The chemical problem at this site, on a bacteriocin from Streptococcus equi, was how to cover a mixed surface. Its largely helical face combined exposed nonpolar side chains, which favor burial, with charged and hydroxyl groups that need polar partners once water is pushed away. All structures and binding outcomes here were computed, and none was measured.

Target sequence: MNERDLVQLIEQTLKDEEVQNNVTYRNLLEESLQQLSLKKPVYLVSTRLAGHISTYLMTNHYEAPKAIIVLAQSIASAPAKHRGLISIPFWLSNIFR

Starting binder sequence: DEEEEEEEIEELLEENKENVEKLVEMPETNGMSPEEKLLILEIILIQVIAIYETIKKKPGEKSKIIEKEMEKLIKEIIEFLEELKEKKEEE

The starting minibinder met the target mainly through its first two helices and served as the first running best.

## Trial 1: binder positions 22 and 40

With lysine 22 to glutamine and isoleucine 40 to phenylalanine, the binder was predicted to grip the target more loosely than the running best. Lys22, in helix 1, had touched target Met58, while Ile40, in helix 2, had nestled among target Ser54, Leu57, Met58 and Tyr62. The variant could not be placed reliably, so an ill-fitting ring was only a guess.

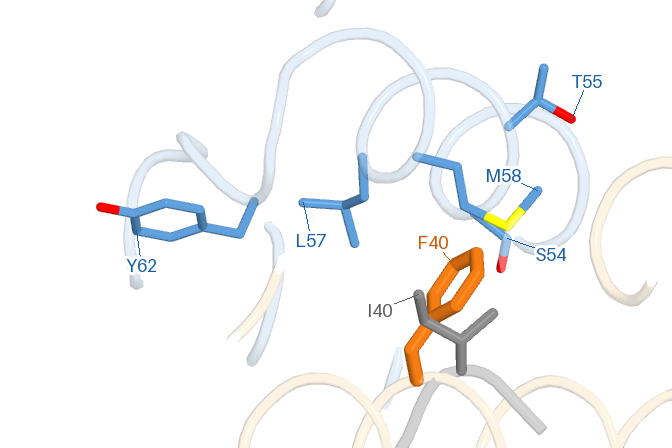
Isoleucine 40 to phenylalanine near target Ser54, Leu57, Met58 and Tyr62, with the old side chain gray, the new one orange and target residues blue. Only one of the repeated predictions is pictured each time, with dashes for its possible hydrogen bonds; only those that persist from model to model count as bonds in the text.

## Trial 2: binder positions 39 and 40

In the variant with leucine 39 to phenylalanine and isoleucine 40 to methionine, predicted recognition was poorer than in the running best. Leu39 had rested against target Tyr62 and Ile69, beside Ile40. No dependable binding mode emerged. Both replacements were hydrophobic, suggesting that shape mattered here too.

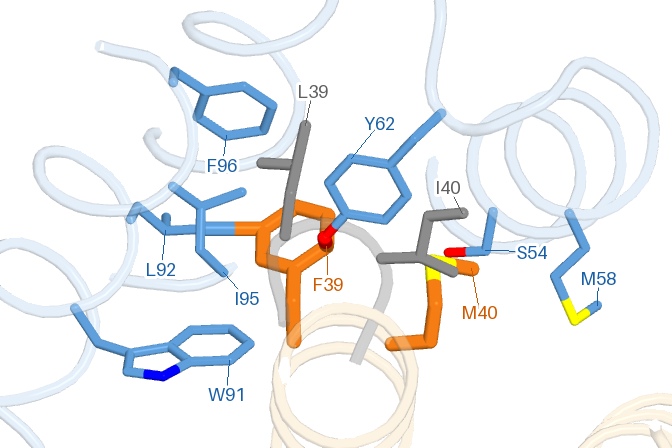
Leucine 39 to phenylalanine and isoleucine 40 to methionine, with target Ser54, Met58, Tyr62 and Phe96.

## Trial 3: binder positions 47 and 81

The complex with glutamine 47 to aspartate and leucine 81 to methionine was modelled to hold about as tightly as the running best, which was retained. Gln47, in helix 2, had touched target Thr47 and Ala50 and hydrogen-bonded to the Gly51 backbone. The shorter aspartate kept only Thr47, but the binder shifted and its Ile49 reached target Leu92, perhaps compensating. Position 81, in helix 3, made no lasting contact either way.

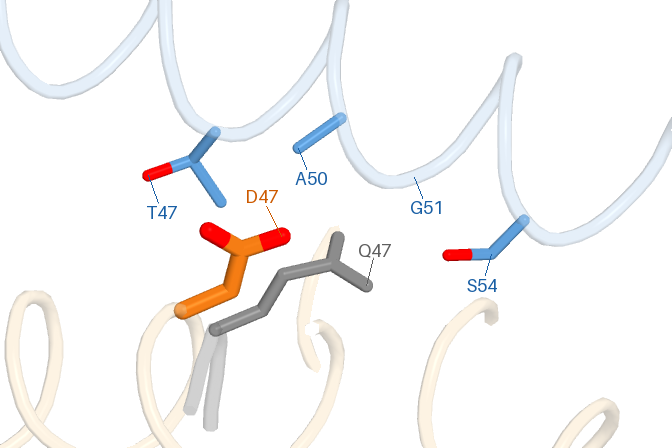
Glutamine 47 to aspartate beside target Thr47, Ala50 and Gly51.

## Trial 4: binder positions 8 and 58

The variant with glutamate 8 to lysine and lysine 58 to tryptophan was predicted to bind less strongly. Glu8, in helix 1, had lain against target Leu44 and formed a salt bridge with Arg48, while the loop residue Lys58 only grazed target Tyr43. The variant's placement was uncertain, but a positive charge facing arginine was a plausible liability.

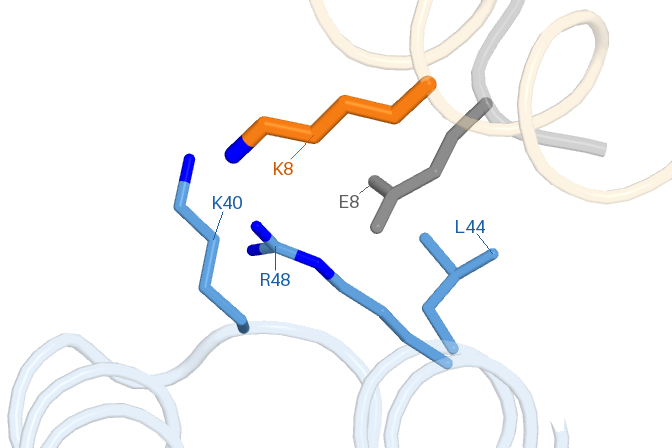
Glutamate 8 to lysine near target Lys40, Leu44 and Arg48.

## Trial 5: binder positions 51 and 54

Relative to the running best, isoleucine 51 to serine with threonine 54 to isoleucine gave about the same predicted binding and was not kept. In helix 2, Ser51 nearly lost the contact Ile51 had made with target Thr47, while Ile54 still met target Tyr43. The binder shifted, bringing its Ile9, Leu45 and Ile49 against target Leu44, Leu92 and Trp91, respectively, but breaking its Glu11 salt bridge to Arg48. Gains and losses may have cancelled.

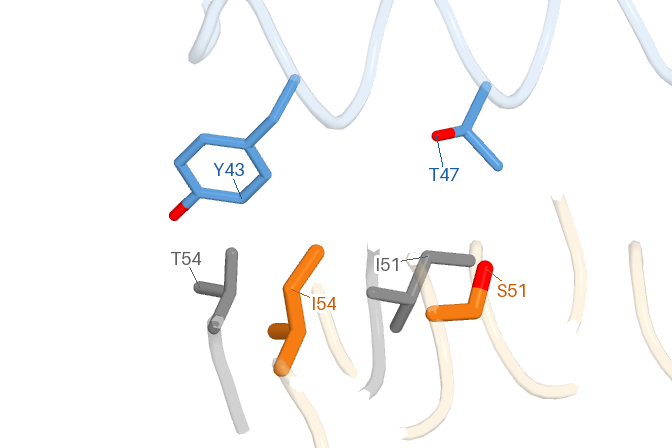
Isoleucine 51 to serine and threonine 54 to isoleucine, with target Tyr43 and Thr47.

## Trial 6: binder positions 23 and 40

Leucine 23 to glycine with isoleucine 40 to asparagine made a poorer predicted binder than the running best. Both original side chains had covered target Met58, and the variant found no convincing placement. Stripping away that nonpolar cover probably hurt, and glycine may also have loosened helix 1.

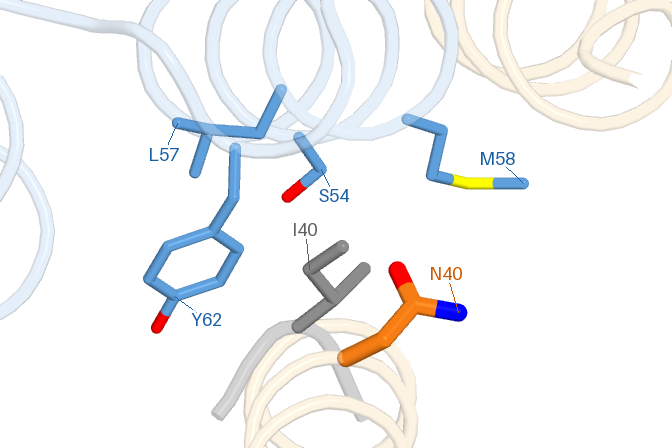
Isoleucine 40 to asparagine, overlaid on the earlier design's pose, with target Ser54, Leu57, Met58 and Tyr62.

## Trial 7: binder positions 46 and 50

Once isoleucine 46 to serine and alanine 50 to threonine were made, the binder was predicted to grip far more tightly, and it became the running best. In helix 2, Ile46 had simply leaned on target Ala76, whereas Ser46 kept that contact and hydrogen-bonded to its backbone. Thr50 brushed target Tyr43 where alanine had made no lasting contact, and binder Ile49 gained target Trp91. A small hydroxyl satisfying exposed backbone was an attractive explanation, though neither substitution was tested alone.

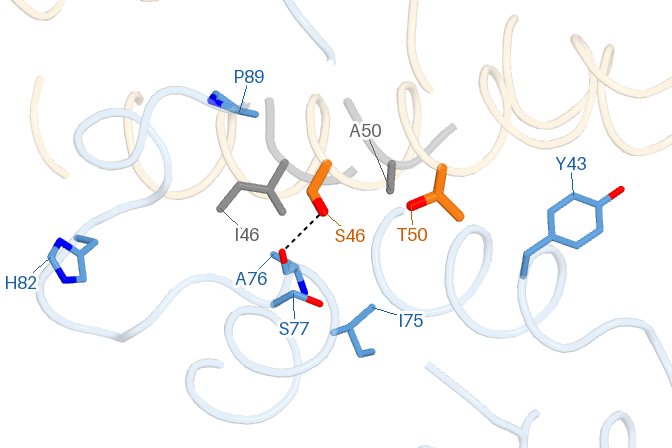
Isoleucine 46 to serine and alanine 50 to threonine, with target Tyr43, Ile75 and Ala76.

## Trial 8: binder positions 16 and 88

In the variant with asparagine 16 to glutamine and lysine 88 to glutamine, computed recognition roughly equalled that of the running best, which stayed. Neither original residue had engaged the target consistently. The longer Gln16, in helix 1, just reached target Gly51, and Gln88, in helix 3, remained uninvolved. Binder Met26 and Ile43 slipped off target Met58 and Ala72, respectively, at no evident cost.

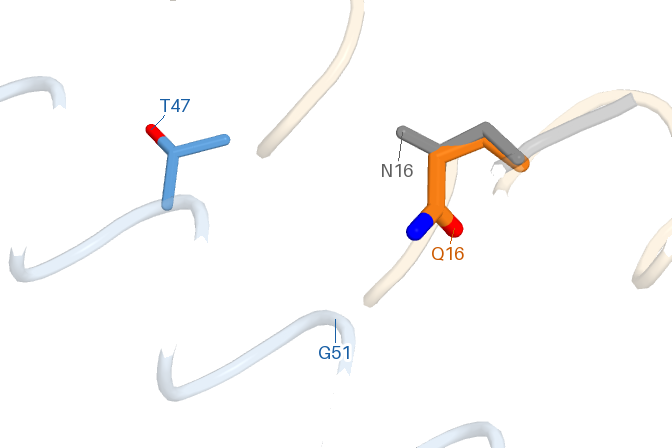
Asparagine 16 to glutamine near target Thr47 and Gly51.

## Trial 9: binder positions 5 and 12

The complex with glutamate 5 to aspartate and leucine 12 to alanine was predicted to be less tight than the running best. Glu5 had lain against target Tyr43 and hydrogen-bonded to it, but Asp5 met Leu44 instead. Leu12 had covered target Thr47 and Arg48, whereas alanine only skimmed Thr47. Both helix 1 positions plausibly needed their reach.

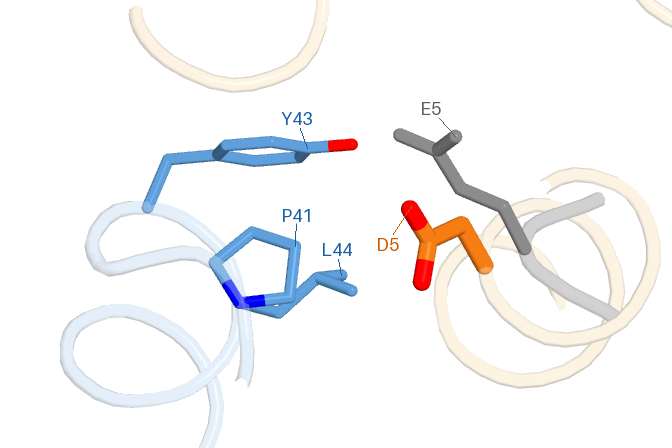
Glutamate 5 to aspartate near target Pro41, Tyr43 and Leu44.

## Trial 10: binder positions 30 and 47

The variant with asparagine 30 to serine and glutamine 47 to asparagine was expected to bind more strongly and became the running best. Loop residue 30 went from grazing target His61 to hydrogen-bonding with it through the binder backbone. Gln47 had by now only touched target Thr47 and Ala50, while Asn47 gave up Ala50 and hydrogen-bonded to the Thr47 backbone. Binder Glu15 also gained a salt bridge to target Arg48. Any of these could have contributed.

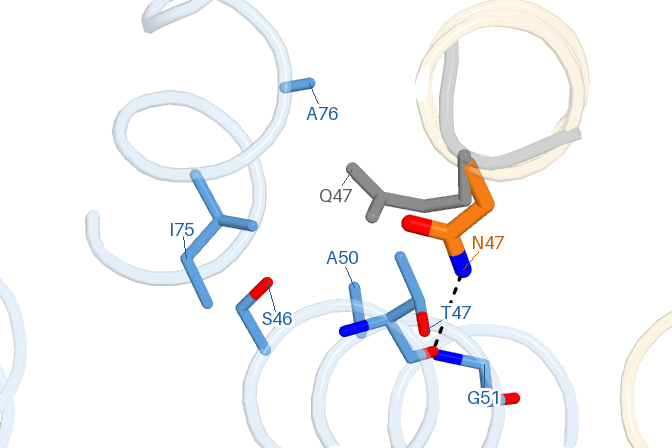
Glutamine 47 to asparagine beside target Thr47, Ala50 and Gly51.

## Trial 11: binder positions 8 and 75

Relative to the running best, glutamate 8 to tyrosine with lysine 75 to arginine lowered predicted binding. Glu8 had been forming salt bridges with target Lys40 and Arg48. Tyrosine still lay against Leu44 and Arg48 but offered no charge, and binder Glu11 and Glu15 lost their Arg48 bridges too. Position 75, in helix 3, kept touching target Phe96, so the lost charge pairing seemed the likelier cause.

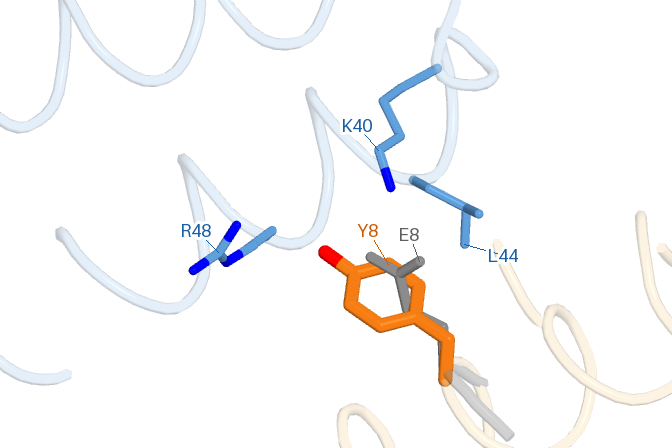
Glutamate 8 to tyrosine with target Lys40, Leu44 and Arg48.

## Trial 12: binder positions 22 and 54

Lysine 22 to methionine with threonine 54 to alanine made a better predicted binder, and both were carried forward. Lys22 no longer had a stable contact, whereas Met22 settled against target Met58 and Thr59, plausibly because an uncharged, flexible chain suited that patch. Ala54 preserved the contact with target Tyr43. Binder Leu12 and Met32 also gained target Leu44 and Tyr62, respectively, and binder Asn19 hydrogen-bonded to the Gly51 backbone. The credit could not be divided.

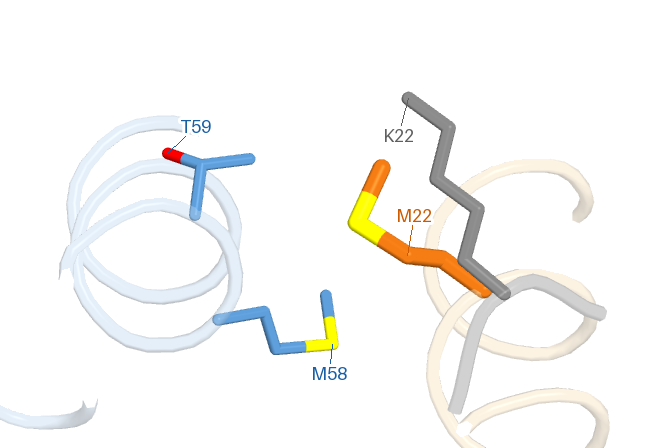
Lysine 22 to methionine beside target Met58 and Thr59.

## Trial 13: binder positions 40 and 78

With isoleucine 40 to phenylalanine and isoleucine 78 to valine, the modelled grip was far looser than that of the running best. Phe40 retained target Ser54 and Leu57 but lost Met58 and Tyr62, and nearby binder Ile43 traded target Ala50 for Ala76. Val78, in helix 3, still touched target Phe96. Together with the earlier position 40 variants, this suggested a niche suited to isoleucine's compact, branched shape.

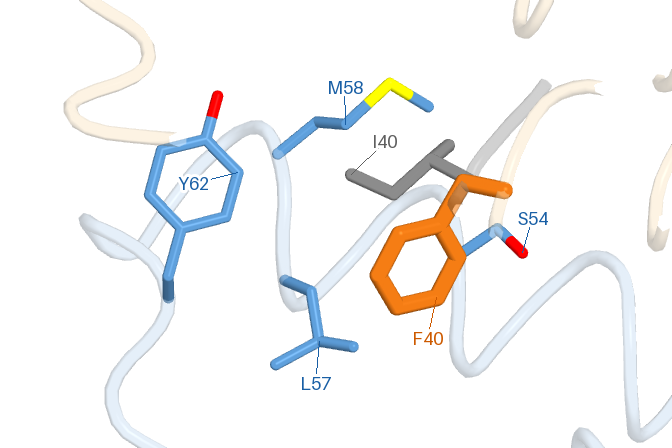
Isoleucine 40 to phenylalanine among target Ser54, Leu57, Met58 and Tyr62.

## Trial 14: binder positions 8 and 36

In the variant with glutamate 8 to methionine and glutamate 36 to leucine, predicted recognition fell below that of the running best. Leu36, in helix 2, met target Tyr62 as glutamate had. Met8 touched target Lys40 and Leu44, but the Arg48 salt bridges from binder positions 8, 11 and 15 vanished. New interactions, including a bridge from binder Glu4 to target Lys40, apparently could not replace them.

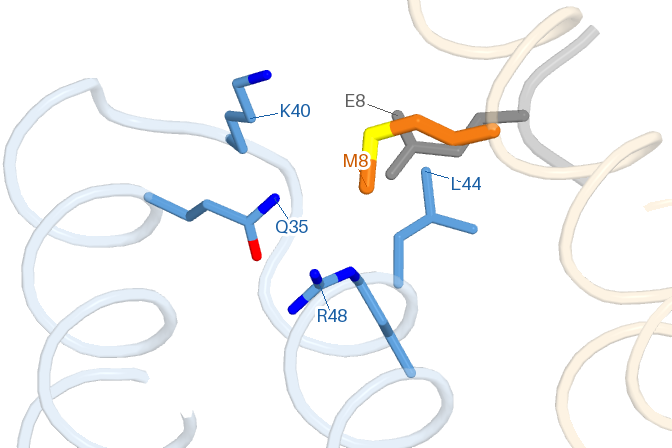
Glutamate 8 to methionine with target Lys40, Leu44 and Arg48.

## Trial 15: binder positions 9 and 47

The complex with isoleucine 9 to valine and asparagine 47 to lysine was computed to be far less tight than the running best. Position 9, in helix 1, skimmed target Tyr43 and Leu44 either way. Lys47 stretched across target Thr47, Ala50 and Gly51 but lost the backbone hydrogen bond, as did binder Asn19 at Gly51. A long, positive side chain probably sat badly on this uncharged stretch, where aspartate had been tolerated.

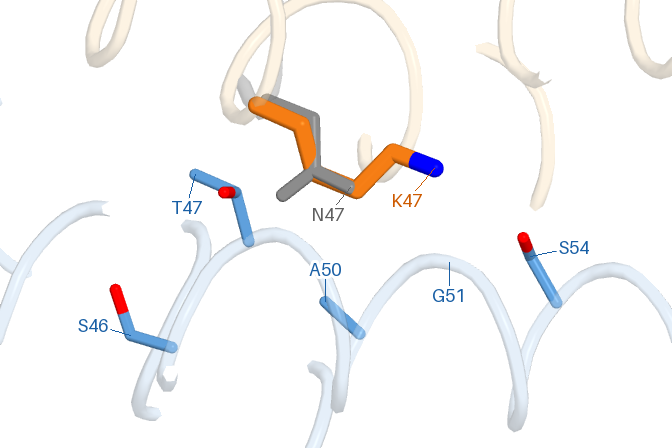
Asparagine 47 to lysine beside target Thr47, Ala50 and Gly51.

## Trial 16: binder positions 8 and 53

The variant with glutamate 8 to aspartate and glutamate 53 to aspartate was expected to bind about as strongly as the running best and was not adopted. Asp8 preserved the salt bridges to target Lys40 and Arg48, suggesting that charge mattered more than length. Shortening residue 53, in helix 2, removed its contact with target Trp91 without apparent penalty.

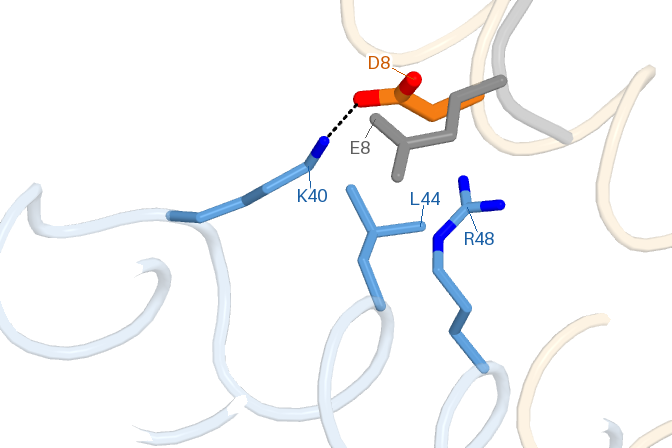
Glutamate 8 to aspartate with target Lys40, Leu44 and Arg48.

## Trial 17: binder positions 43 and 51

Relative to the running best, isoleucine 43 to serine with isoleucine 51 to valine weakened predicted binding. In helix 2, Ile43 had filled the space by target Ala50 and Ala72, while serine made only glancing contacts. Binder Leu39, Ile40 and Ile49 also lost target Gln73, Leu57 and Trp91, respectively. Val51 still met target Thr47, so lost nonpolar bulk at position 43 seemed the likelier cause.

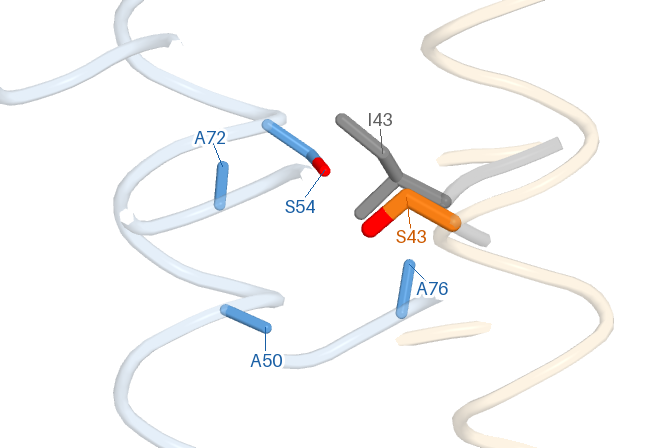
Isoleucine 43 to serine near target Ala50, Ser54, Ala72 and Ala76.

## The final design and the target's preferences

The overall best was the trial 12 design, predicted to bind far better than the start, with a confidently modelled interface. It carried the substitutions from trials 7, 10 and 12: Ser46, Thr50, Ser30, Asn47, Met22 and Ala54.

Final binder sequence: DEEEEEEEIEELLEENKENVEMLVEMPETSGMSPEEKLLILEIILSNVITIYEAIKKKPGEKSKIIEKEMEKLIKEIIEFLEELKEKKEEE

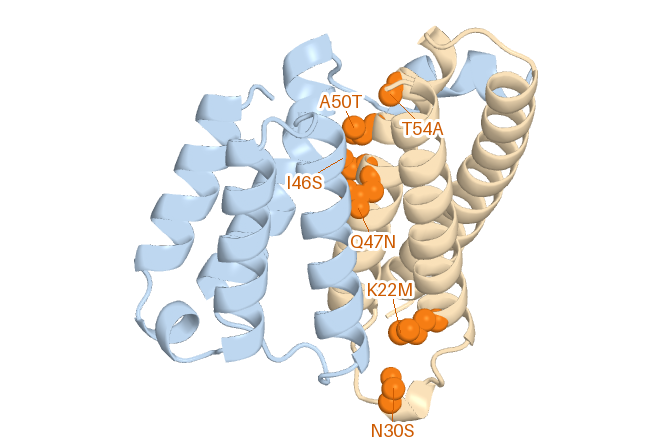
The final complex, with the target pale blue, the binder pale orange and side chains that differ from the start as orange spheres.

Substitutions always came in pairs, so preferences at single positions were inferences. The predictions favored an acid at binder position 8 facing target Lys40 and Arg48, supported by binder Glu11 and Glu15, with Glu5 and Leu12 left at full length. They favored nonpolar cover for the target's Met58 and Tyr62 patch from binder Met22, Leu23, Leu39 and especially Ile40, with Ile43 against target Ala50 and Ala72. Small polar residues, binder Ser46 and Asn47, suited the target backbone at Ala76 and Thr47. Binder positions 51 and 54 seemed more forgiving.

The predictions argued against a neutral or positive residue at binder position 8, against phenylalanine, methionine or asparagine at 40, against serine at 43, and against lysine at 47.